User: Here are a target and a 70-residue minibinder.

Target, a UspA domain-containing protein from the Terrabacteria group: MTDSDAKPVVVVGVDGSQSSKDALRWAANYAELTGAEIRAVISYKTELLITSSPNAGLAAQARETVEEAISDVLGAEPSVSVTSDVVGGHPAQVLVEASRSADLLVVGSRGHGAFVGMFLGSVSNHCVHHAKCPVLVIHHDDDHV

Starting binder: EPLYRFIDEDGNAIIVARYDPNVFTAGLYDDKDKASAIFFLPKDSFDEDGRKRVREILKFLAIYLKKLRQ

This is the structural model for those sequences.
Amino acid sequence: MTDSDAKPVVVVGVDGSQSSKDALRWAANYAELTGAEIRAVISYKTELLITSSPNAGLAAQARETVEEAISDVLGAEPSVSVTSDVVGGHPAQVLVEASRSADLLVVGSRGHGAFVGMFLGSVSNHCVHHAKCPVLVIHHDDDHV
Amino acid sequence: EPLYRFIDEDGNAIIVARYDPNVFTAGLYDDKDKASAIFFLPKDSFDEDGRKRVREILKFLAIYLKKLRQ
């Protein structure tokens, strides 16, 4: 907890896909225009542990993924405030929970282009119906020219 | 059927439409009708705070669209 004034918060769901990197880029544009802080959230699957092997390897891998995405999209010296969170759990549930403290949730889609025919993946579809703030969905088309 | 459509001189569009009974959208489209970004707004966002949020999103889209023309 800090003494600084709270800024608007934009949560971005990151899974390392190009769609999620495009979402991060749009979040940066939004933050530049609005003064918001970006919170890049990645989840990793937690397993019921049967052995003494913990989820630490999965969390470390997720950390690497989100940090690479931030570096790839925003560079070494981002012009906007960005932090990352690595959270165990199902992606959709993690993002809905994160949306409770956010002014905007940004996610990528698994889309087919135009809005009317847009196909949302299961995570984005859950977010648009259950998030506690507006959801910006960014489409990435795999068959770019 | 869109609830609102604004098209700029380059063919880029801001379109507001109903996605399903509980969700509205405000989207940004290029001159080939390709959607680049769509805000999804649950039905409850049309109370006082929701209407304010919609106006902020539309202002963002309008500013962003103007920036693209630079």

Where do they meet?

Expert: The binder's fourth strand pairs with the target's strand at Val135 and Val137, while its helix lies against target Trp26, Tyr30, Leu33 and Pro134. All structures and outcomes here reflect how a predictive model sees the interface, rather than any measurement. Each round's replacements are made on the best binder so far, the reference.

User: Binder Ser45, in a loop, and Glu56, in the helix, have no steady target contacts. What do Ser45Asn and Glu56Lys do?

Expert: Predicted binding is essentially unchanged, so the start remains the reference. Asn45 only grazes target Lys132 and Cys133, and Lys56 finds no partner.

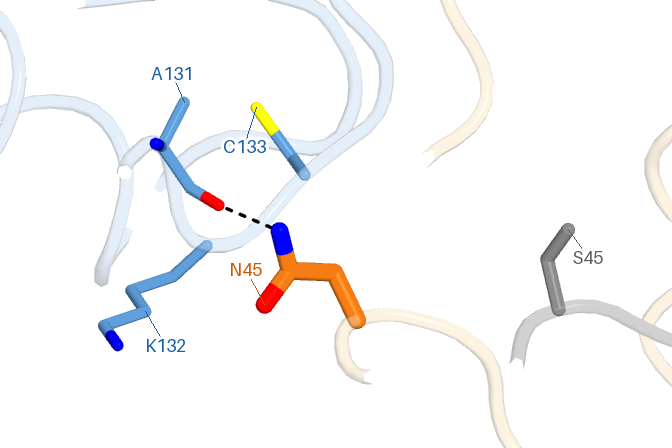
Ser45Asn near target Lys132 and Cys133, with the old binder overlaid on the new pose; old side chains are gray, new ones orange and target residues blue. In every panel, a dashed line is a polar contact in that particular model; a bond that most other predictions lack is treated as absent in the text.

User: What about Leu28Arg, Ala37Gln, Phe39Tyr and Arg53Tyr? Leu28 brushes target Trp26, Ala37 rests on it, Phe39 meets Leu104 and Leu136, and Arg53 meets Pro134.

Expert: These are predicted to destabilize the complex greatly, leaving no reliable pose. Polar groups may suit that hydrophobic surface poorly.

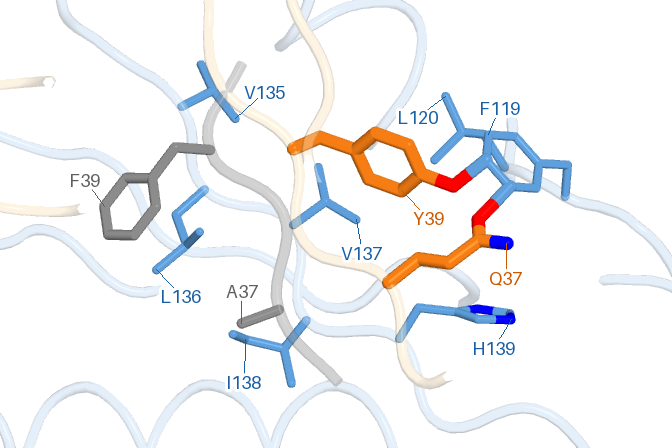
Phe39Tyr and Ala37Gln with target Leu136, Val137 and Ile138.

User: And Ile38Glu, Phe39Leu, Pro42Leu and Gly50Asn? Ile38 touches target Met118 and pairs with Val137, Phe39 meets Leu104 and Leu136, and the others lack steady contacts.

Expert: This ranks far higher and becomes the reference. The pose shifts: Glu38 hydrogen-bonds to target His139, Leu39 keeps Leu136, Leu42 reaches His129 and His130, and Asn50 bonds to the Lys132 backbone. Engaging two idle positions probably helps, though the credit cannot be divided.

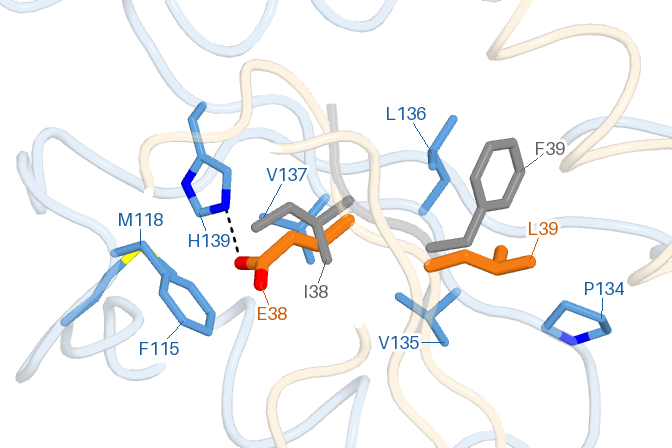
Ile38Glu and Phe39Leu with target Met118, Leu136 and His139.

User: Ser36 makes a backbone hydrogen bond with target His139, and Tyr64 lies against Trp26 and Asn29. How do Ser36Ile and Tyr64Glu fare?

Expert: Predicted binding is improved, and both carry forward. Ile36 keeps the backbone bond and adds contact with target Trp26, while Glu64 retains both partners. Isoleucine favors strands and can cover an aromatic ring, which may explain the gain.

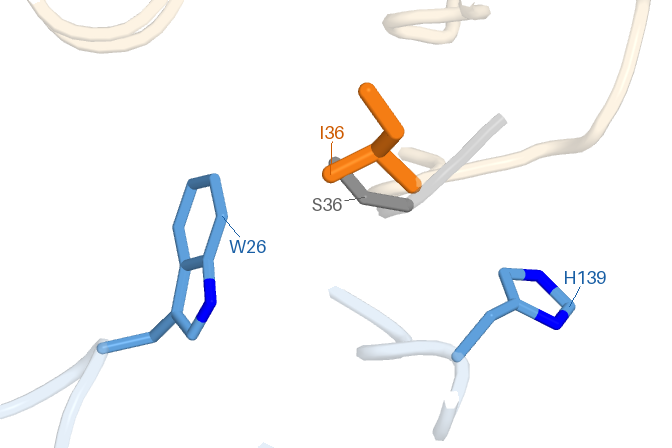
Ser36Ile with target Trp26 and His139.

User: Next come Ala35Leu, Leu41Phe and Arg53Phe. Ala35 touches target His139, Leu41 meets Cys133 and Pro134, and Arg53 rests on Pro134 and forms a salt bridge with Asp103.

Expert: They are expected to reduce affinity sharply. Leu35 keeps its partner, but Phe41 loses target Cys133, and Phe53 trades Asp103 for Leu104. Removing the charge pair is a plausible cost.

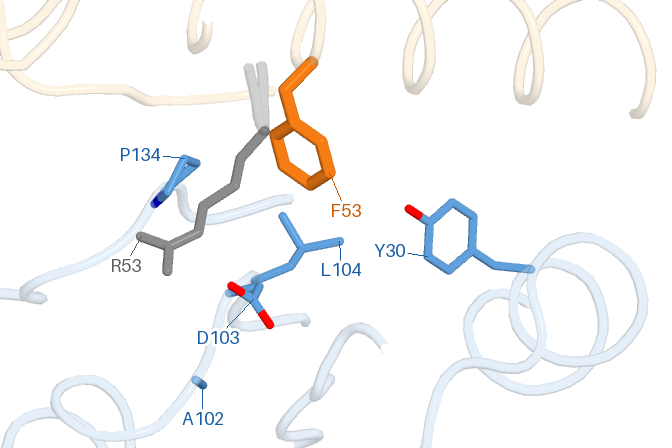
Arg53Phe with target Asp103, Leu104 and Pro134.

User: What of Asp20Gln, Asn50Thr and Ile63Val? Asp20, in the second strand, skims target His129, Asn50 bonds to the Lys132 backbone, and Ile63 touches Leu33.

Expert: The variant ranks lower. Gln20 and Thr50 hold no steady contacts, and Val63 hardly reaches target Leu33. The shorter side chains at 50 and 63 probably fall short of their partners.

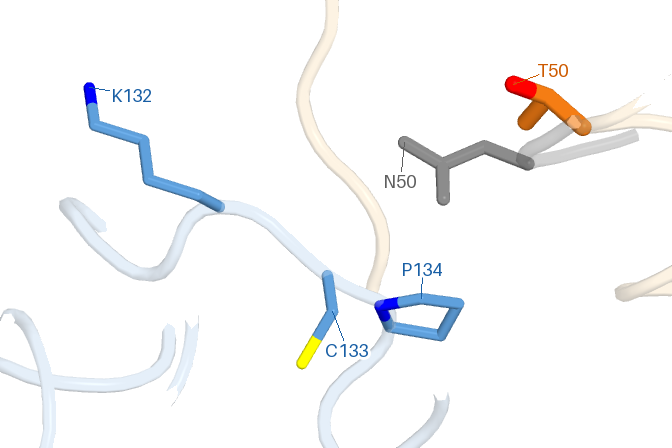
Asn50Thr with target Lys132, Cys133 and Pro134.

User: Along the fourth strand, Ile36 touches target Trp26, Leu39 meets Pro134 and Leu136, and Leu42 meets His129 and His130. What follows from Ile36Thr, Leu39Tyr and Leu42Phe?

Expert: Predicted binding is greatly reduced, with no dependable pose. Both variants carrying Tyr39 end this way, suggesting that its hydroxyl and bulk fit poorly, although neither isolates it.

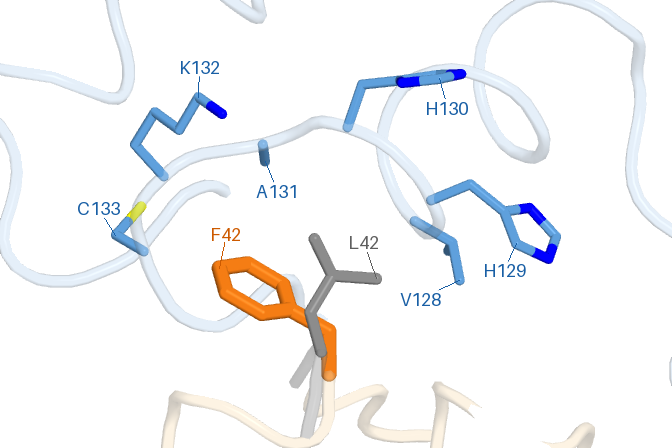
Leu42Phe with target Val128, His129 and His130.

User: Consider Lys34Asp, Ala35Glu, Ile57Arg and Phe60Trp. Lys34 forms a salt bridge with target Asp141, and Ala35 touches His139. Ile57 meets Tyr30, Leu104 and Pro134, while Phe60 spans Trp26, Asn29, Tyr30 and Leu33.

Expert: The design ranks far lower and cannot be placed confidently. The new acids may repel target Asp141, while Arg57 would bring charge into a hydrophobic patch that Trp60 could crowd.

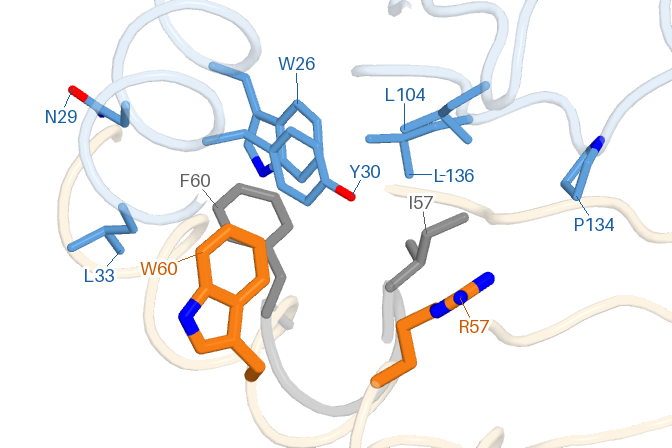
Phe60Trp and Ile57Arg with target Trp26, Tyr30 and Leu104.

User: And Asp20Gln, Val23Ala and Ala37Asp? Asp20 and Val23 graze target His129, Val23 also brushes Val128, and Ala37 rests on Trp26.

Expert: Strong destabilization of the complex is predicted, and no trustworthy pose emerges. Burying a carboxylate beside target Trp26 is one likely penalty.

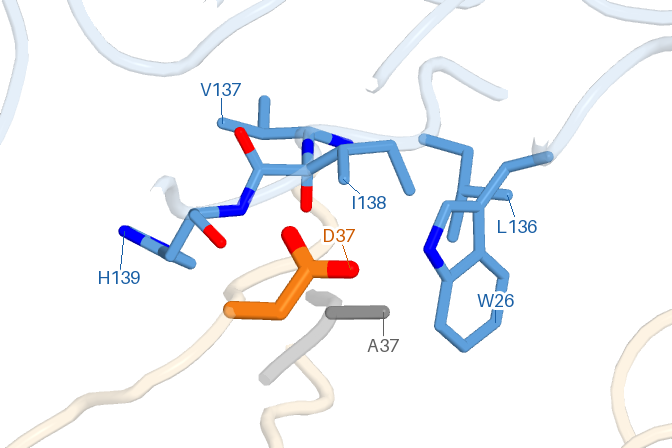
Ala37Asp near target Trp26 and Ile138, with the variant overlaid on the earlier pose.

User: What about Ala37Lys with Leu42Ile? Ala37 sits against target Trp26, and Leu42 against His129 and His130.

Expert: Expected affinity drops steeply. Lys37 reaches target Trp26 and Ile138, but Ile42 loses His130, and binder Ile36 loses Trp26. As with glutamine and aspartate, position 37 may not accommodate a larger, polar side chain.

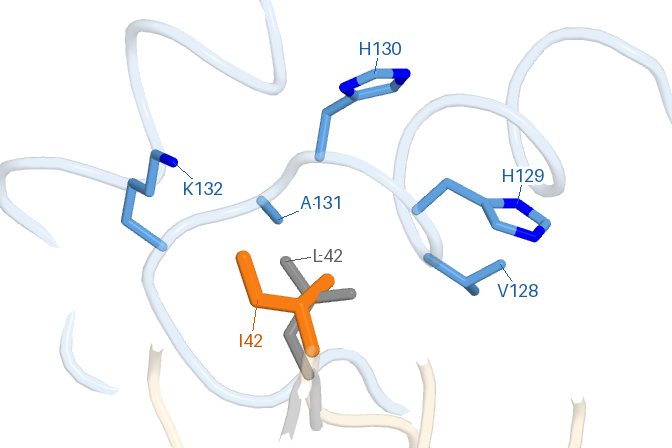
Leu42Ile with target His129 and His130.

User: Now Ala35Ile, Glu38Phe, Leu39Val and Leu41Met. Ala35 and Glu38 touch target His139, and Glu38 also meets Phe119 and pairs with Val137. Leu39 meets Pro134 and Leu136, and Leu41 meets Cys133 and Pro134.

Expert: The ranking holds about level, so the reference stays. Ile35 and Phe38 touch target Phe119, Phe38 adds Val116, and Met41 keeps both partners. However, Val39 makes only light contact, and binder Leu42 leaves both histidines. Gains and losses may cancel.

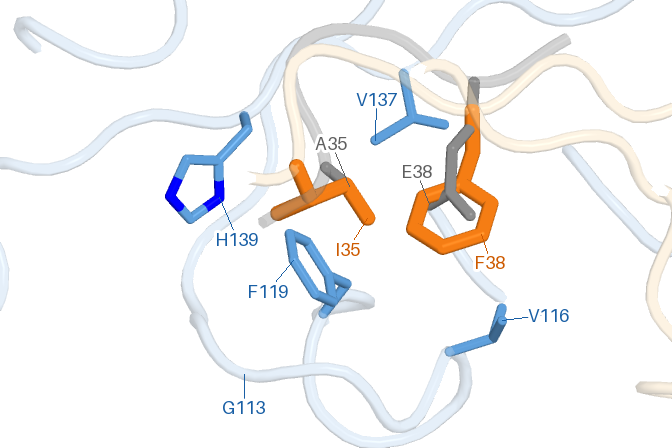
Glu38Phe and Ala35Ile with target Val116, Phe119 and His139.

User: How about Leu42Phe, Arg53Gln, Ile57Val and Glu64Phe? Leu42 touches target His129 and His130, Arg53 pairs with Asp103, Ile57 meets Tyr30, Leu104 and Pro134, and Glu64 meets Trp26 and Asn29.

Expert: Predicted binding is reduced. Phe42 trades target His130 for Val128, Val57 loses Pro134, and Phe64 loses Asn29. Gln53 hydrogen-bonds to Tyr30, which perhaps cannot make up for the missing salt bridge.

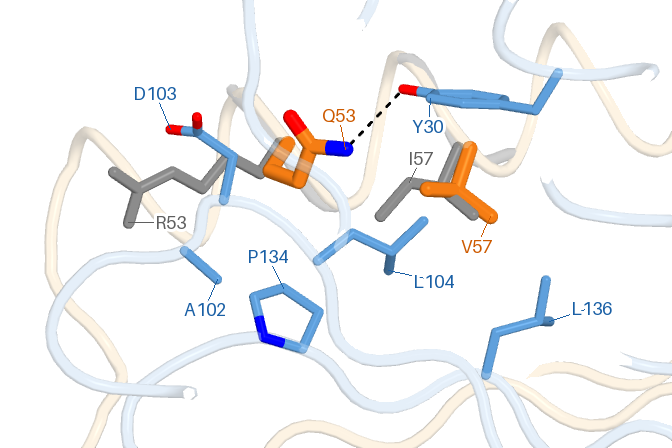
Arg53Gln and Ile57Val with target Tyr30, Asp103 and Pro134.

User: And Asp31Lys, Ala35Ser and Glu64Ala? Asp31, in a loop, has no steady contact, Ala35 touches target His139, and Glu64 meets Trp26 and Asn29.

Expert: These are expected to enhance affinity, giving a new reference. Ser35 adds a hydrogen bond to target His139, Ala64 keeps Trp26, and Lys31 remains free. The new bond may help, as may shedding negative charge against an acidic target.

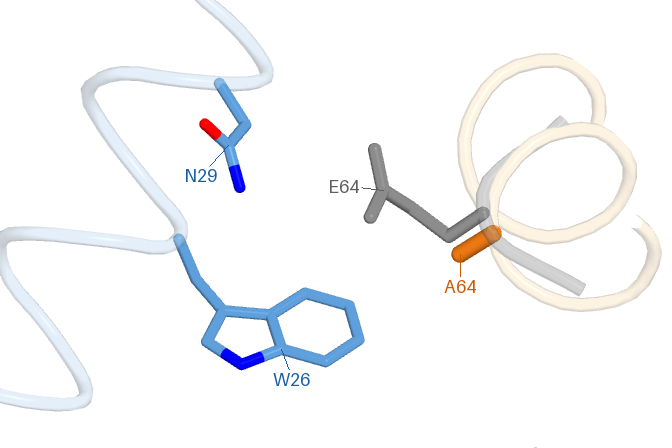
Glu64Ala with target Trp26 and Asn29.

User: Glu38 pairs with target Val137 through its backbone, Leu42 touches His129 and His130, and Leu61 brushes Trp26 and Leu136. What do Glu38Gln, Leu42Tyr and Leu61Lys do?

Expert: They rank much lower. The pose moves, and although Gln38 keeps its pairing, Tyr42 only skims target His129 and Lys61 has no steady partner. The ring may fit poorly, and lysine may disturb the helix's hydrophobic face.

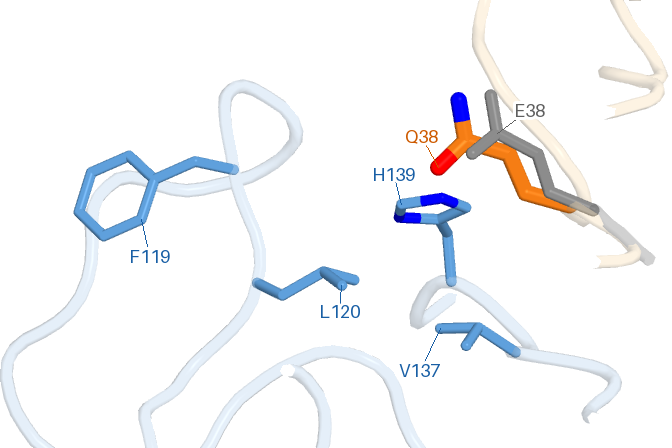
Glu38Gln with target Phe119, Val137 and His139.

User: Then Glu38Asn, Leu41Lys, Arg53Tyr and Glu56Arg? Glu38 pairs with target Val137, Leu41 touches Pro134, Arg53 pairs with Asp103, and Glu56 grazes Tyr30.

Expert: The complex is predicted to be heavily destabilized, and its pose is unresolved. Tyrosine cannot form the salt bridge, and Lys41 probably puts charge where a nonpolar side chain fits.

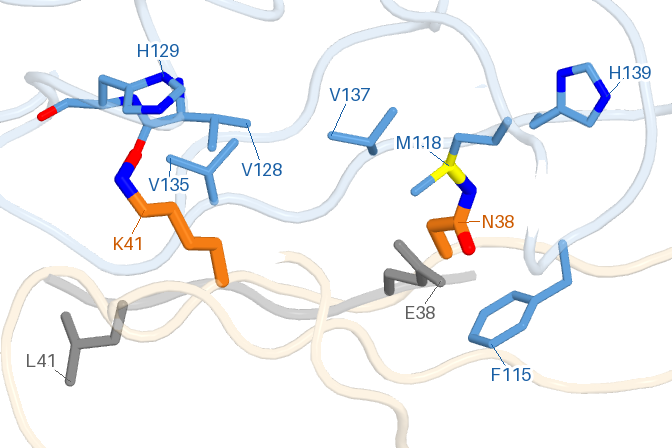
Glu38Asn and Leu41Lys with target Val135, Val137 and His139.

User: Asp20 hydrogen-bonds to target His129, and Phe60 covers Trp26, Asn29, Tyr30 and Leu33. What happens with Asp20Ser and Phe60Gln?

Expert: Predicted binding falls markedly. Ser20 preserves the bond, whereas Gln60 touches only target Tyr30 and Thr34. That points toward the lost phenyl ring, though contacts elsewhere also change.

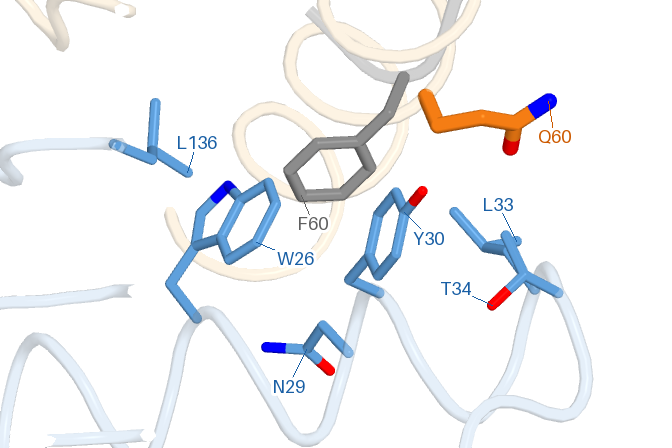
Phe60Gln with target Trp26, Tyr30 and Leu33.

User: What about Tyr19His, Glu38Val, Phe60His and Leu61Ile? Tyr19 meets target Phe119, Leu120 and Val128, Glu38 pairs with Val137, Phe60 covers the patch around Tyr30, and Leu61 brushes Trp26 and Leu136.

Expert: This ranks far lower. In a shifted pose, Val38 keeps its pairing and Ile61 sits more firmly, but His19 loses all three partners and His60 leaves target Trp26 and Asn29. Histidine is probably too small and polar for these patches.

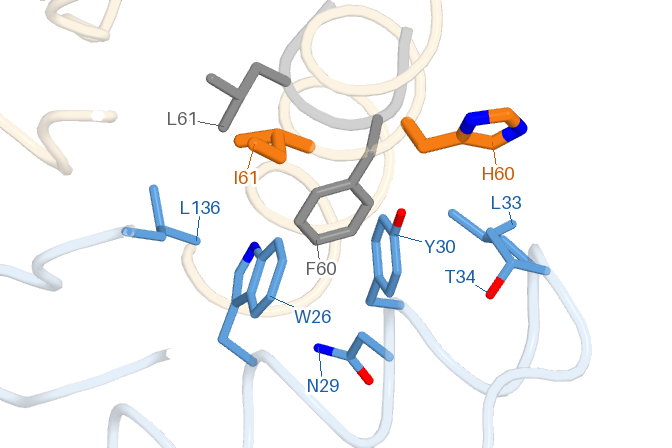
Phe60His and Leu61Ile with target Trp26, Tyr30 and Leu136.

User: Which design is best overall?

Expert: The one from round 13, which ranks far above the start and has a confidently predicted interface. It carries Asp31Lys, Ala35Ser, Ser36Ile, Ile38Glu, Phe39Leu, Pro42Leu, Gly50Asn and Tyr64Ala.

Final binder: EPLYRFIDEDGNAIIVARYDPNVFTAGLYDKKDKSIAELFLLKDSFDEDNRKRVREILKFLAIALKKLRQ

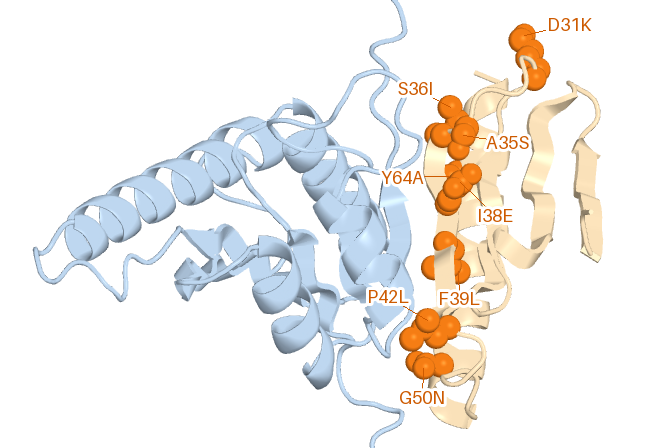
The whole final complex, with the target pale blue, the binder pale orange and side chains that differ from the start as orange spheres.

User: So what does this target want?

Expert: The predictions favor a strand whose positions 36, 38 and 40 pair with the backbone of target His139, Val137 and Val135. It works best with Ile36, a small Ala37, and leucines at 39, 41 and 42. Binder Ile57 and Phe60 cover the hydrophobic surface around target Tyr30, and Tyr19 covers Phe119 and Leu120. Polar anchors complete the interface: binder Lys34 to target Asp141 and Asp143, Ser35 to His139, Asn50 to the Lys132 backbone, and Arg53 to Asp103.

Since replacements always come in groups, individual effects are inferred. Still, the predictions discourage larger polar residues at 37, tyrosine at 39, aromatic rings at 42, charge at 41 or 57, and giving up Arg53 or Phe60.